The target is a Rid family hydrolase from Streptomyces.

Target sequence: MAADRRRPAGTHAPPVTVRGWDLPACRRGDLAGQVAQALRNAAVGLAGAGASFADVLRLTFYVTQWSPEKIGDFMAGVEAVAEEIGLGIPMPPASLIGVDCLFEPDVLVEVEATAMVD

Starting nanobody, numbered sequentially along the chain: EVQLVESGGGLVQAGGSLRLSCAASGFTISGTSPYWYRQAPGKEREWVAAILRDGSTLYADSVKGRFTISRDNSKNTVYLQMNSLKPEDTAVYYCNVKKYRGLFVPDDYWGQGTQVTVSS

In silico complex, binder last:
């Protein structure tokens, strides 16, 4: 069975979703540092799929023990890494969802980035 | 009325030090994450440093090990200690505080800026 490489006009490849989180060994309790590293890891995943943050259509952040007063620390992490990874400020459409925990107990944030690659 | 007033800039020779201050009024900095930015002539404003609510700090790679951000919540003031200054550190330095009224929608507050000039 051979794959057909041609696509009809007006059809796009499925969106690519990458995820990023920080390995927590040296950054426990540091939300801003974990945000920055999660975004760096998402950038690596995007590059592996042939994309960049310029191609991202939406972001979703999952943050443990979220409360609104943490927004400044969260955004400090974003600002610290934005130029390095080519992430525009203001960001693409984004959601932030508070959760009880993520897979590892000391992971404070996970980011999902959905991009359209053409 | 929110105001930020930077001070402490000046002319200094390469290798020298300066300490910048940013005095805030009209709000309390302890619940925020203050920033320092800088803008060289003909260039876009770039982020330099931030101090988080818990006192931990973040730095741009170009200033790590040379600059130290700090704050004194009792004086409602943010500081930037700049050591081992280089000509490329020449810029207007701005204090910035962001207050979020919605997710990812900041009200930005900026000071007037203070000039730092590093001669070779």
């Amino acid at each position: 069975m051979a794959a057909d490489r041609r696509r009809p006009a007006g059809t796009h490849a499925p969106p690519v979703t990458v995820r990023g989180w920080d390995l927590p060994a040296c950054r426990r309790g540091d939300l801003a540092g974990q945000v920055a590293q999660a975004l760096r890891n998402a950038a690596v995943g995007l590059a592996g799929a042939g994309a960049s943050f310029a191609d991202v259509l939406r972001l979703t952040f999952y943050v443990t023990q979220w409360s609104p007063e943490k927004i400044g620390d969260f955004m400090a992490g974003v600002e610290a890494v934005a130029e390095e990874i080519g992430l525009g400020i203001p960001m693409p459409p984004a959601s932030l969802i508070g959760v009880d925990c993520l897979f590892e107990p000391d992971v404070l944030v996970e980011v999902e980035a959905t991009a359209m690659v053409d | 009325e929110v105001q930020l007033v930077e001070s402490g800039g000046g002319l200094v020779q390469a290798g020298g030090s300066l300490r910048l201050s940013c005095a805030a009024s009209g709000f309390t900095i302890s619940g925020t994450s203050p920033y320092w930015y800088r803008q060289a002539p003909g260039k876009e404003r770039e982020w330099v440093a931030a101090i988080l609510r818990d006192g931990s700090t973040l730095y741009a790679d170009s200033v790590k090990g040379r600059f130290t951000i700090s704050r004194d919540n009792s004086k409602n003031t943010v500081y930037l200690q700049m050591n081992s200054l280089k000509p490329e550190d020449t810029a207007v330095y701005y204090c910035n505080v962001k207050k979020y009224r919605g997710l990812f929608v900041p009200d930005d507050y900026w000071g007037q800026g203070t000039q730092v000039t590093v001669s070779s």

All structures and outcomes described here are computed predictions, and none has been checked by experiment.

## Variant 1: R53G

Arg53, in the binder's CDR2, lies against the target's Glu69 and Asp73, hydrogen-bonding to the backbone of the first and forming a salt bridge with the second. R53G is expected to reduce affinity, so the starting design remains the incumbent. The variant cannot be placed on the target with confidence. Glycine removes the side chain and makes the backbone more flexible, and either could unsettle the loop.

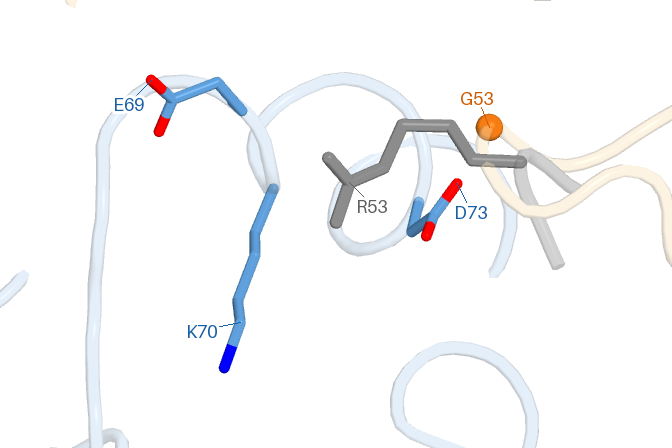
R53G beside the target's Glu69, Lys70 and Asp73, with the old side chain in gray, the new one in orange and target residues in blue. Only one of the repeated predictions is pictured each time, with dashes for its possible hydrogen bonds; the text goes by what most predictions agree on, which may be fewer bonds.

## Variant 2: Y35K

Y35K alters a CDR1 tyrosine that rests on the target's Ala76 and Glu79 and hydrogen-bonds to the Ala76 backbone. Predicted affinity is much higher, and the variant becomes the incumbent. Lys35 touches the same helical residues and forms a salt bridge with Glu79, as the binder's Lys98 now also does. The gain could come from the favorable charge, from removing a bulky ring that sits poorly against the helix, or from both.

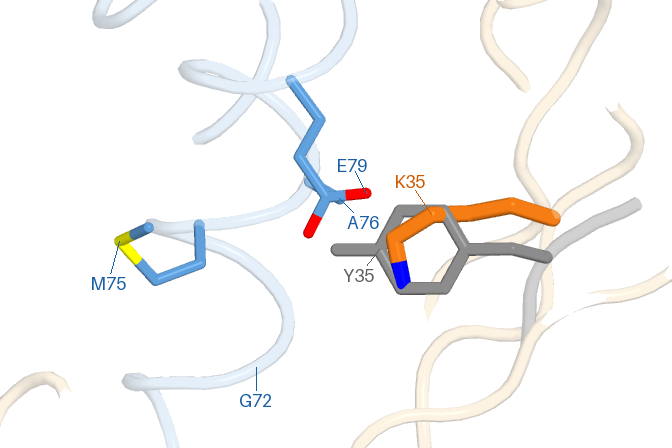
Y35K with the target's Gly72, Met75, Ala76 and Glu79.

## Variant 3: K98L

In CDR3, K98L replaces a lysine that contacts the target's Glu79 and pairs with its charge. The edit is expected to hurt and is not kept. Leu98 turns to the target's Ile71 and Met75, while the binder's Tyr100 loses Met75 and Phe104 loses Ile71. The leucine seems to compete for hydrophobic surface that its neighbors already cover, while giving up a salt bridge.

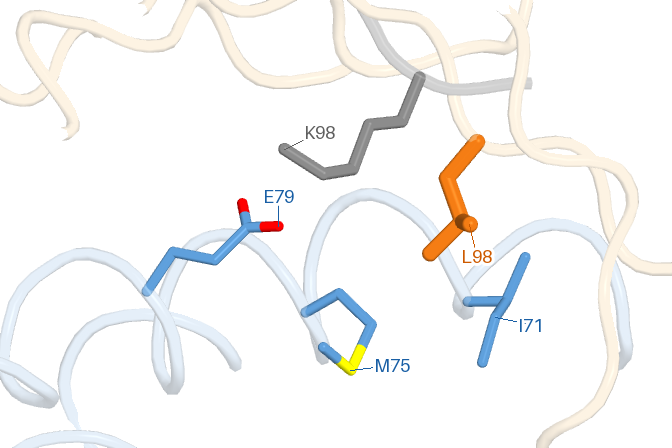
K98L with the target's Ile71, Met75 and Glu79.

## Variant 4: Y100W

The binder's Tyr100, also in CDR3, covers the target's Ile71, Gly72 and Met75. With Y100W, the nanobody is less likely to bind, by the model, and the incumbent stands. Tryptophan keeps Ile71 and Met75 but not Gly72. The binder's Phe104 also loses the target's Ile71 and Phe74, and framework Tyr37 loses its hydrogen bond to Glu79, suggesting that the larger ring displaces nearby side chains.

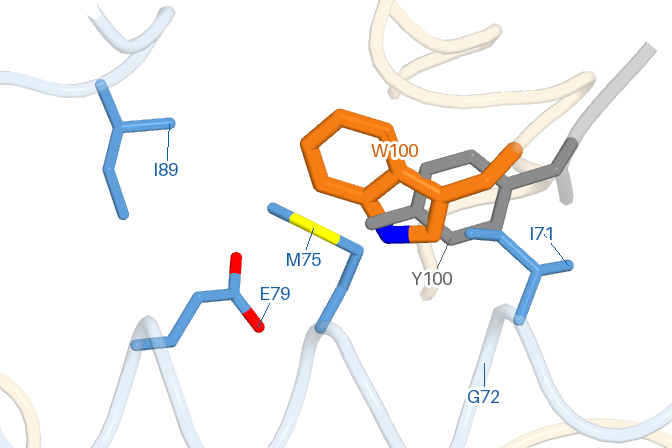
Y100W with the target's Ile71, Gly72, Met75, Glu79 and Ile89.

## Variant 5: L52F

L52F enlarges a CDR2 residue that sits against the target's Ala32 and Asp73. It is predicted to destabilize the complex severely and is discarded. No reliable binding pose emerges. The space beside these two helical residues may be too tight for a rigid aromatic ring.

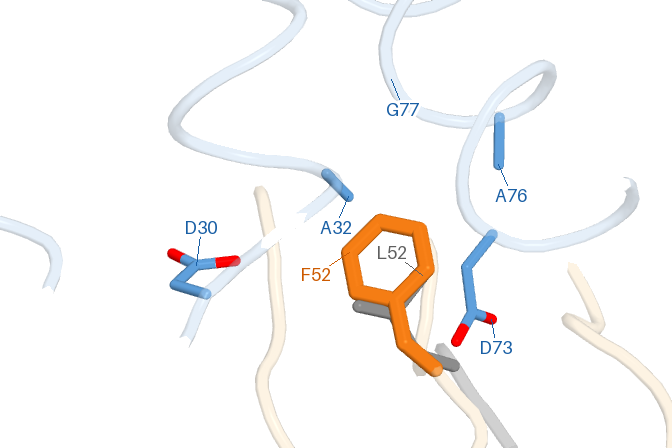
L52F with the target's Asp30, Ala32, Asp73, Ala76 and Gly77.

## Variant 6: S33Q

Ser33, in the binder's CDR1, hydrogen-bonds to both the side chain and the backbone of the target's Asp73. S33Q is expected to enhance affinity and is carried forward. Glutamine keeps a hydrogen bond to Asp73 and also lies along Gly72, Asp73 and Ala76. Small glycine and alanine residues leave this helix face open, and the longer side chain probably fills it better, enough to outweigh the loss of the salt bridge from the binder's Arg53.

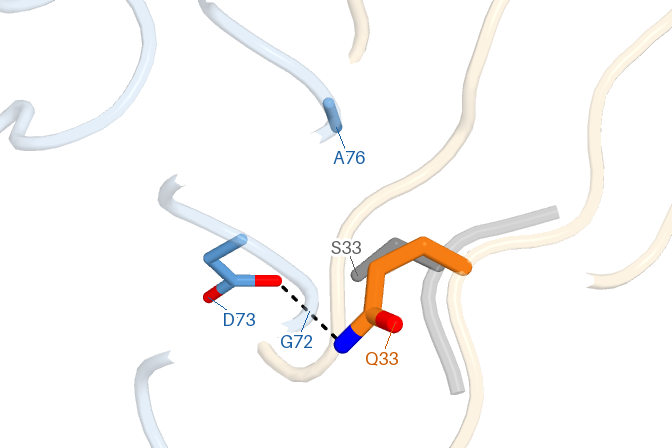
S33Q with the target's Gly72, Asp73 and Ala76.

## Variant 7: Q33R, L52I and R53I

Q33R, L52I and R53I together change the binder residues surrounding the target's Asp73. Gln33 also touches the target's Gly72 and Ala76, Leu52 touches Ala32, and Arg53 touches Glu69. Predicted affinity is far lower, and the incumbent is unchanged. The model finds no convincing pose. Crowding by arginine or a poor fit of the branched isoleucines is plausible, but no single edit can be blamed.

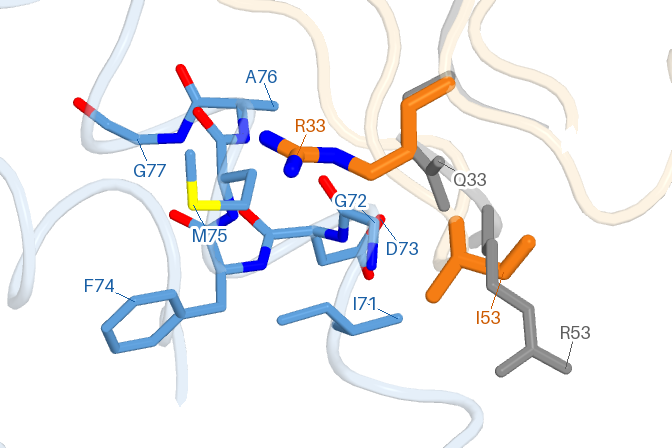
Q33R and R53I, laid onto the earlier design's pose, with the target's Ile71 through Gly77.

## Variant 8: S56G, G102S and F104D

This variant combines S56G in CDR2 with G102S and F104D in CDR3. Ser56 and Gly102 have no steady contact with the target, whereas Phe104 lies in a hydrophobic patch formed by the target's Phe61, Ile71, Phe74, Met75, Met91, Ala94 and Leu96. The combination is expected to help, and all three edits enter the incumbent.

Gly56 and Asp104 make no lasting contact, and Ser102 only grazes the target's Ile71. However, the binder's Leu103 now reaches Phe74, and Tyr100 trades its contact with Gly72 for a hydrogen bond to Glu79. The binder's Asp54 also comes near the like-charged Asp73. CDR3 may settle into a better arrangement, but the contacts do not fully explain a gain after so much packing is lost, and the contributions of the edits cannot be separated.

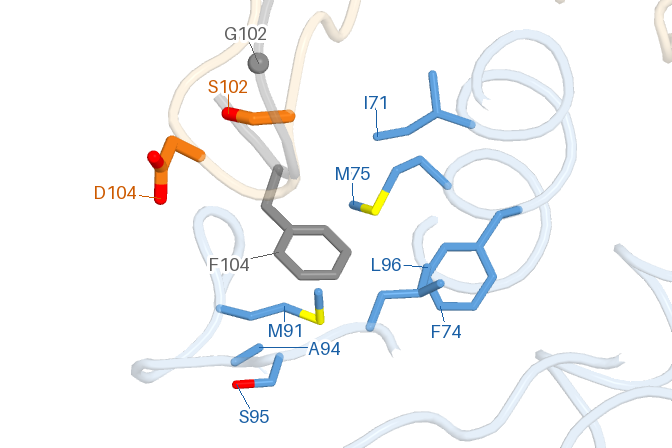
F104D and G102S with the target's Ile71, Phe74, Met75, Met91, Ala94, Ser95 and Leu96.

## Variant 9: Q33S

Q33S restores the original serine where the binder's glutamine spans the target's Gly72, Asp73 and Ala76. The reversion is expected to reduce affinity sharply, so Gln33 stays. Serine again hydrogen-bonds to Asp73 but loses the packing along the helix, and the binder's Val105 loses the target's Pro90. The comparison, now made in both directions, suggests that surface coverage matters here in addition to hydrogen bonding.

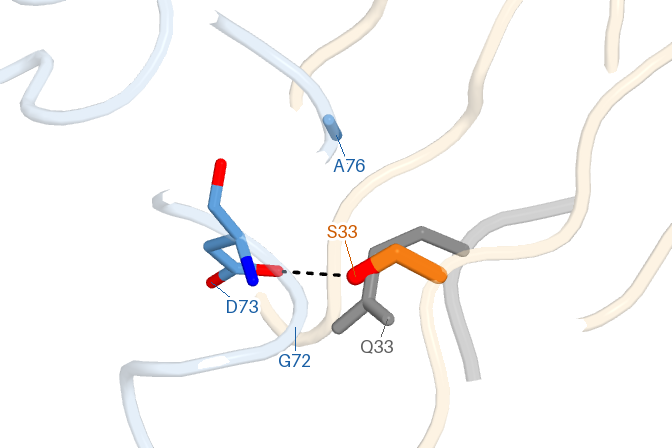
Q33S with the target's Gly72, Asp73 and Ala76.

## Variant 10: K35E

K35E reverses the charge of the binder lysine that touches the target's Ala76 and forms a salt bridge with Glu79. The variant is much less likely to bind, by the model, and is set aside. Glu35 loses that packing and places its carboxylate near that of Glu79, making repulsion the likely cause.

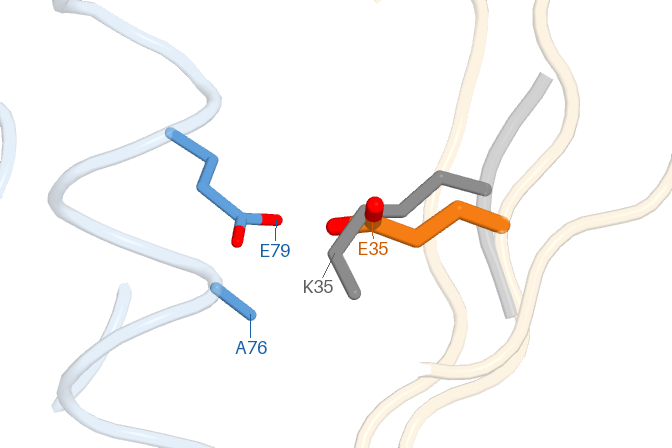
K35E with the target's Ala76 and Glu79.

## Variant 11: R53Q

The binder's Arg53 now contacts the target's Glu69 and hydrogen-bonds to its backbone, while its own backbone bonds to Asp73. R53Q leaves predicted affinity about the same, and the incumbent retains arginine. Glutamine gives up Glu69 but preserves the backbone bond to Asp73. The positive charge thus appears dispensable in this design, and the earlier glycine result may reflect a disturbed loop conformation.

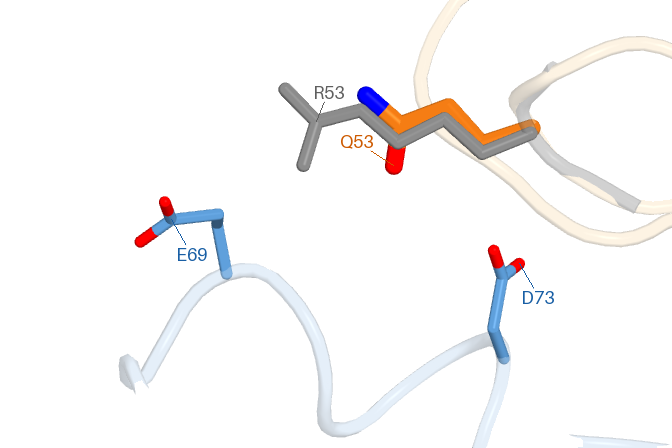
R53Q with the target's Glu69 and Asp73.

## Variant 12: L103G

L103G removes the CDR3 side chain that nestles among the target's Phe74, Met91, Ala94, Ser95 and Leu96. The edit is expected to hurt badly and is rejected. No pose is predicted with confidence. With the binder's Phe104 gone, Leu103 is probably the main anchor in this hydrophobic patch, and glycine would both vacate the patch and loosen the loop.

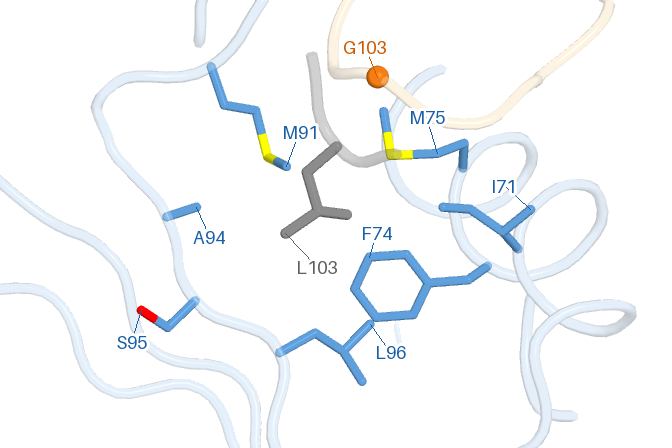
L103G, laid onto the earlier design's pose, with the target's Ile71, Phe74, Met75, Met91, Ala94, Ser95 and Leu96.

## Variant 13: Q33H, Y100R and L103K

The next edits are Q33H, Y100R and L103K. The binder's Gln33 lies on the target helix around Asp73, Tyr100 covers Ile71 and Met75 and bonds to Glu79, and Leu103 occupies the patch around Phe74. Together the edits are predicted to destabilize the complex greatly, and none is kept. The variant has no dependable pose. Placing charges against nonpolar surface is a likely cost, although the histidine may also contribute.

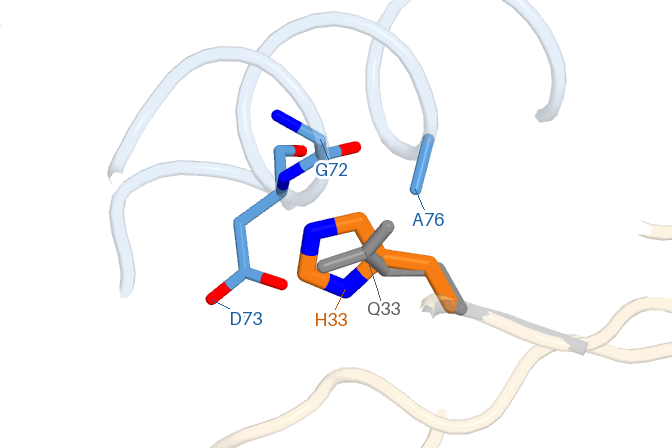
Q33H, laid onto the earlier design's pose, with the target's Gly72, Asp73 and Ala76.

## Variant 14: R53I, Y100M and S102I

R53I, Y100M and S102I put nonpolar side chains where the binder's Arg53 meets the target's Glu69, Tyr100 meets Ile71, Met75 and Glu79, and Ser102 brushes Ile71. Predicted affinity is much lower, so the incumbent holds. The model cannot settle on a pose. Methionine cannot supply the tyrosine's hydroxyl, and the isoleucines may strain their loops, but the responsible edit is unknown.

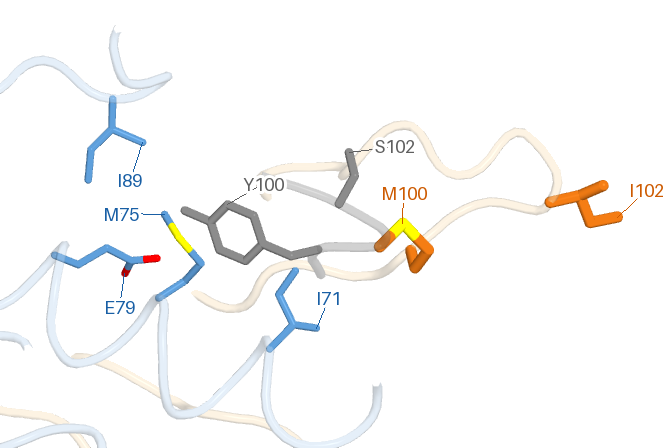
Y100M and S102I, laid onto the earlier design's pose, with the target's Ile71, Met75, Glu79 and Ile89.

## Variant 15: L52V

L52V shortens the CDR2 leucine that touches the target's Ala32 and Asp73. The edit is expected to make little difference to affinity and is not adopted. Valine keeps both contacts, and the binder's Leu58 gains the target's Ala32 and Ala80, while CDR3 loses Ser95 and Pro90. Set beside the phenylalanine result, this suggests that the site accepts a smaller side chain more readily than a larger one.

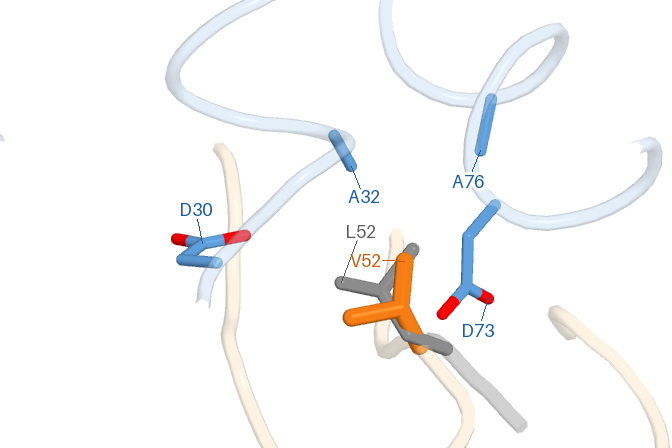
L52V with the target's Asp30, Ala32, Asp73 and Ala76.

## Variant 16: K35A

K35A truncates the CDR1 lysine that rests on the target's Ala76 and pairs with Glu79. Predicted affinity is essentially unchanged, and the incumbent keeps Lys35. Alanine makes no steady contact, so the salt bridge appears to add little on balance. The large gain from Y35K may therefore owe more to removing tyrosine than to adding a positive charge.

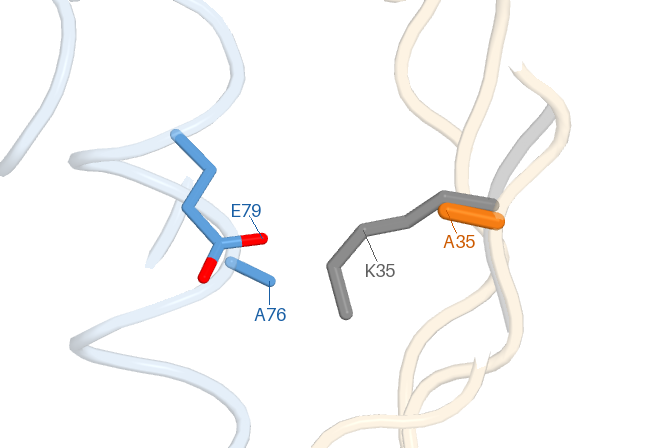
K35A with the target's Ala76 and Glu79.

## The resulting design and the target's preferences

The best design overall is variant 8, which carries S33Q, Y35K, S56G, G102S and F104D. Its interface is modelled with confidence, and its predicted affinity is far higher than that of the starting nanobody.

Final sequence: EVQLVESGGGLVQAGGSLRLSCAASGFTISGTQPKWYRQAPGKEREWVAAILRDGGTLYADSVKGRFTISRDNSKNTVYLQMNSLKPEDTAVYYCNVKKYRSLDVPDDYWGQGTQVTVSS

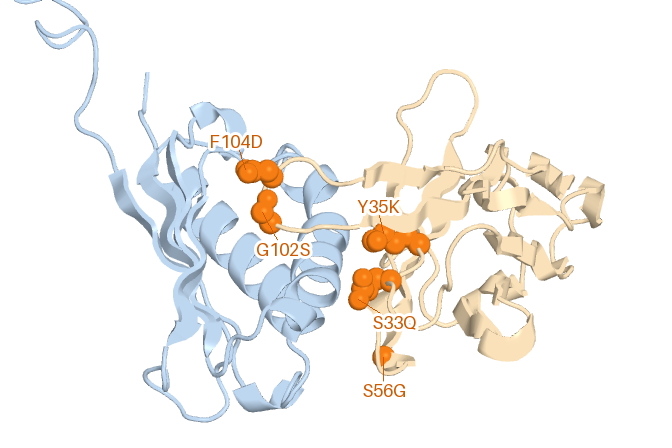
The whole final complex, with the target in pale blue, the binder in pale orange and side chains that differ from the start as orange spheres.

The predictions favor a binder that fits closely along the target helix from Gly72 to Glu79 and reaches into the adjacent hydrophobic patch. On the helix, they favor glutamine over serine at binder position 33, where it both packs and hydrogen-bonds to Asp73, and lysine over leucine at 98, beside Glu79. Tyrosine is preferred to tryptophan at 100, where it links the target's Ile71 and Met75 with Glu79. Leucine at 103 appears to anchor the patch around Phe74, while the phenylalanine at 104 can be spared, at least alongside the edits at 56 and 102.

Other binder positions allow some choice: lysine or alanine at 35, leucine or valine at 52, and arginine or glutamine at 53. The predictions argue against aromatic bulk at 35 or 52, a negative charge at 35 facing the target's Glu79, and glycine at 53 or 103.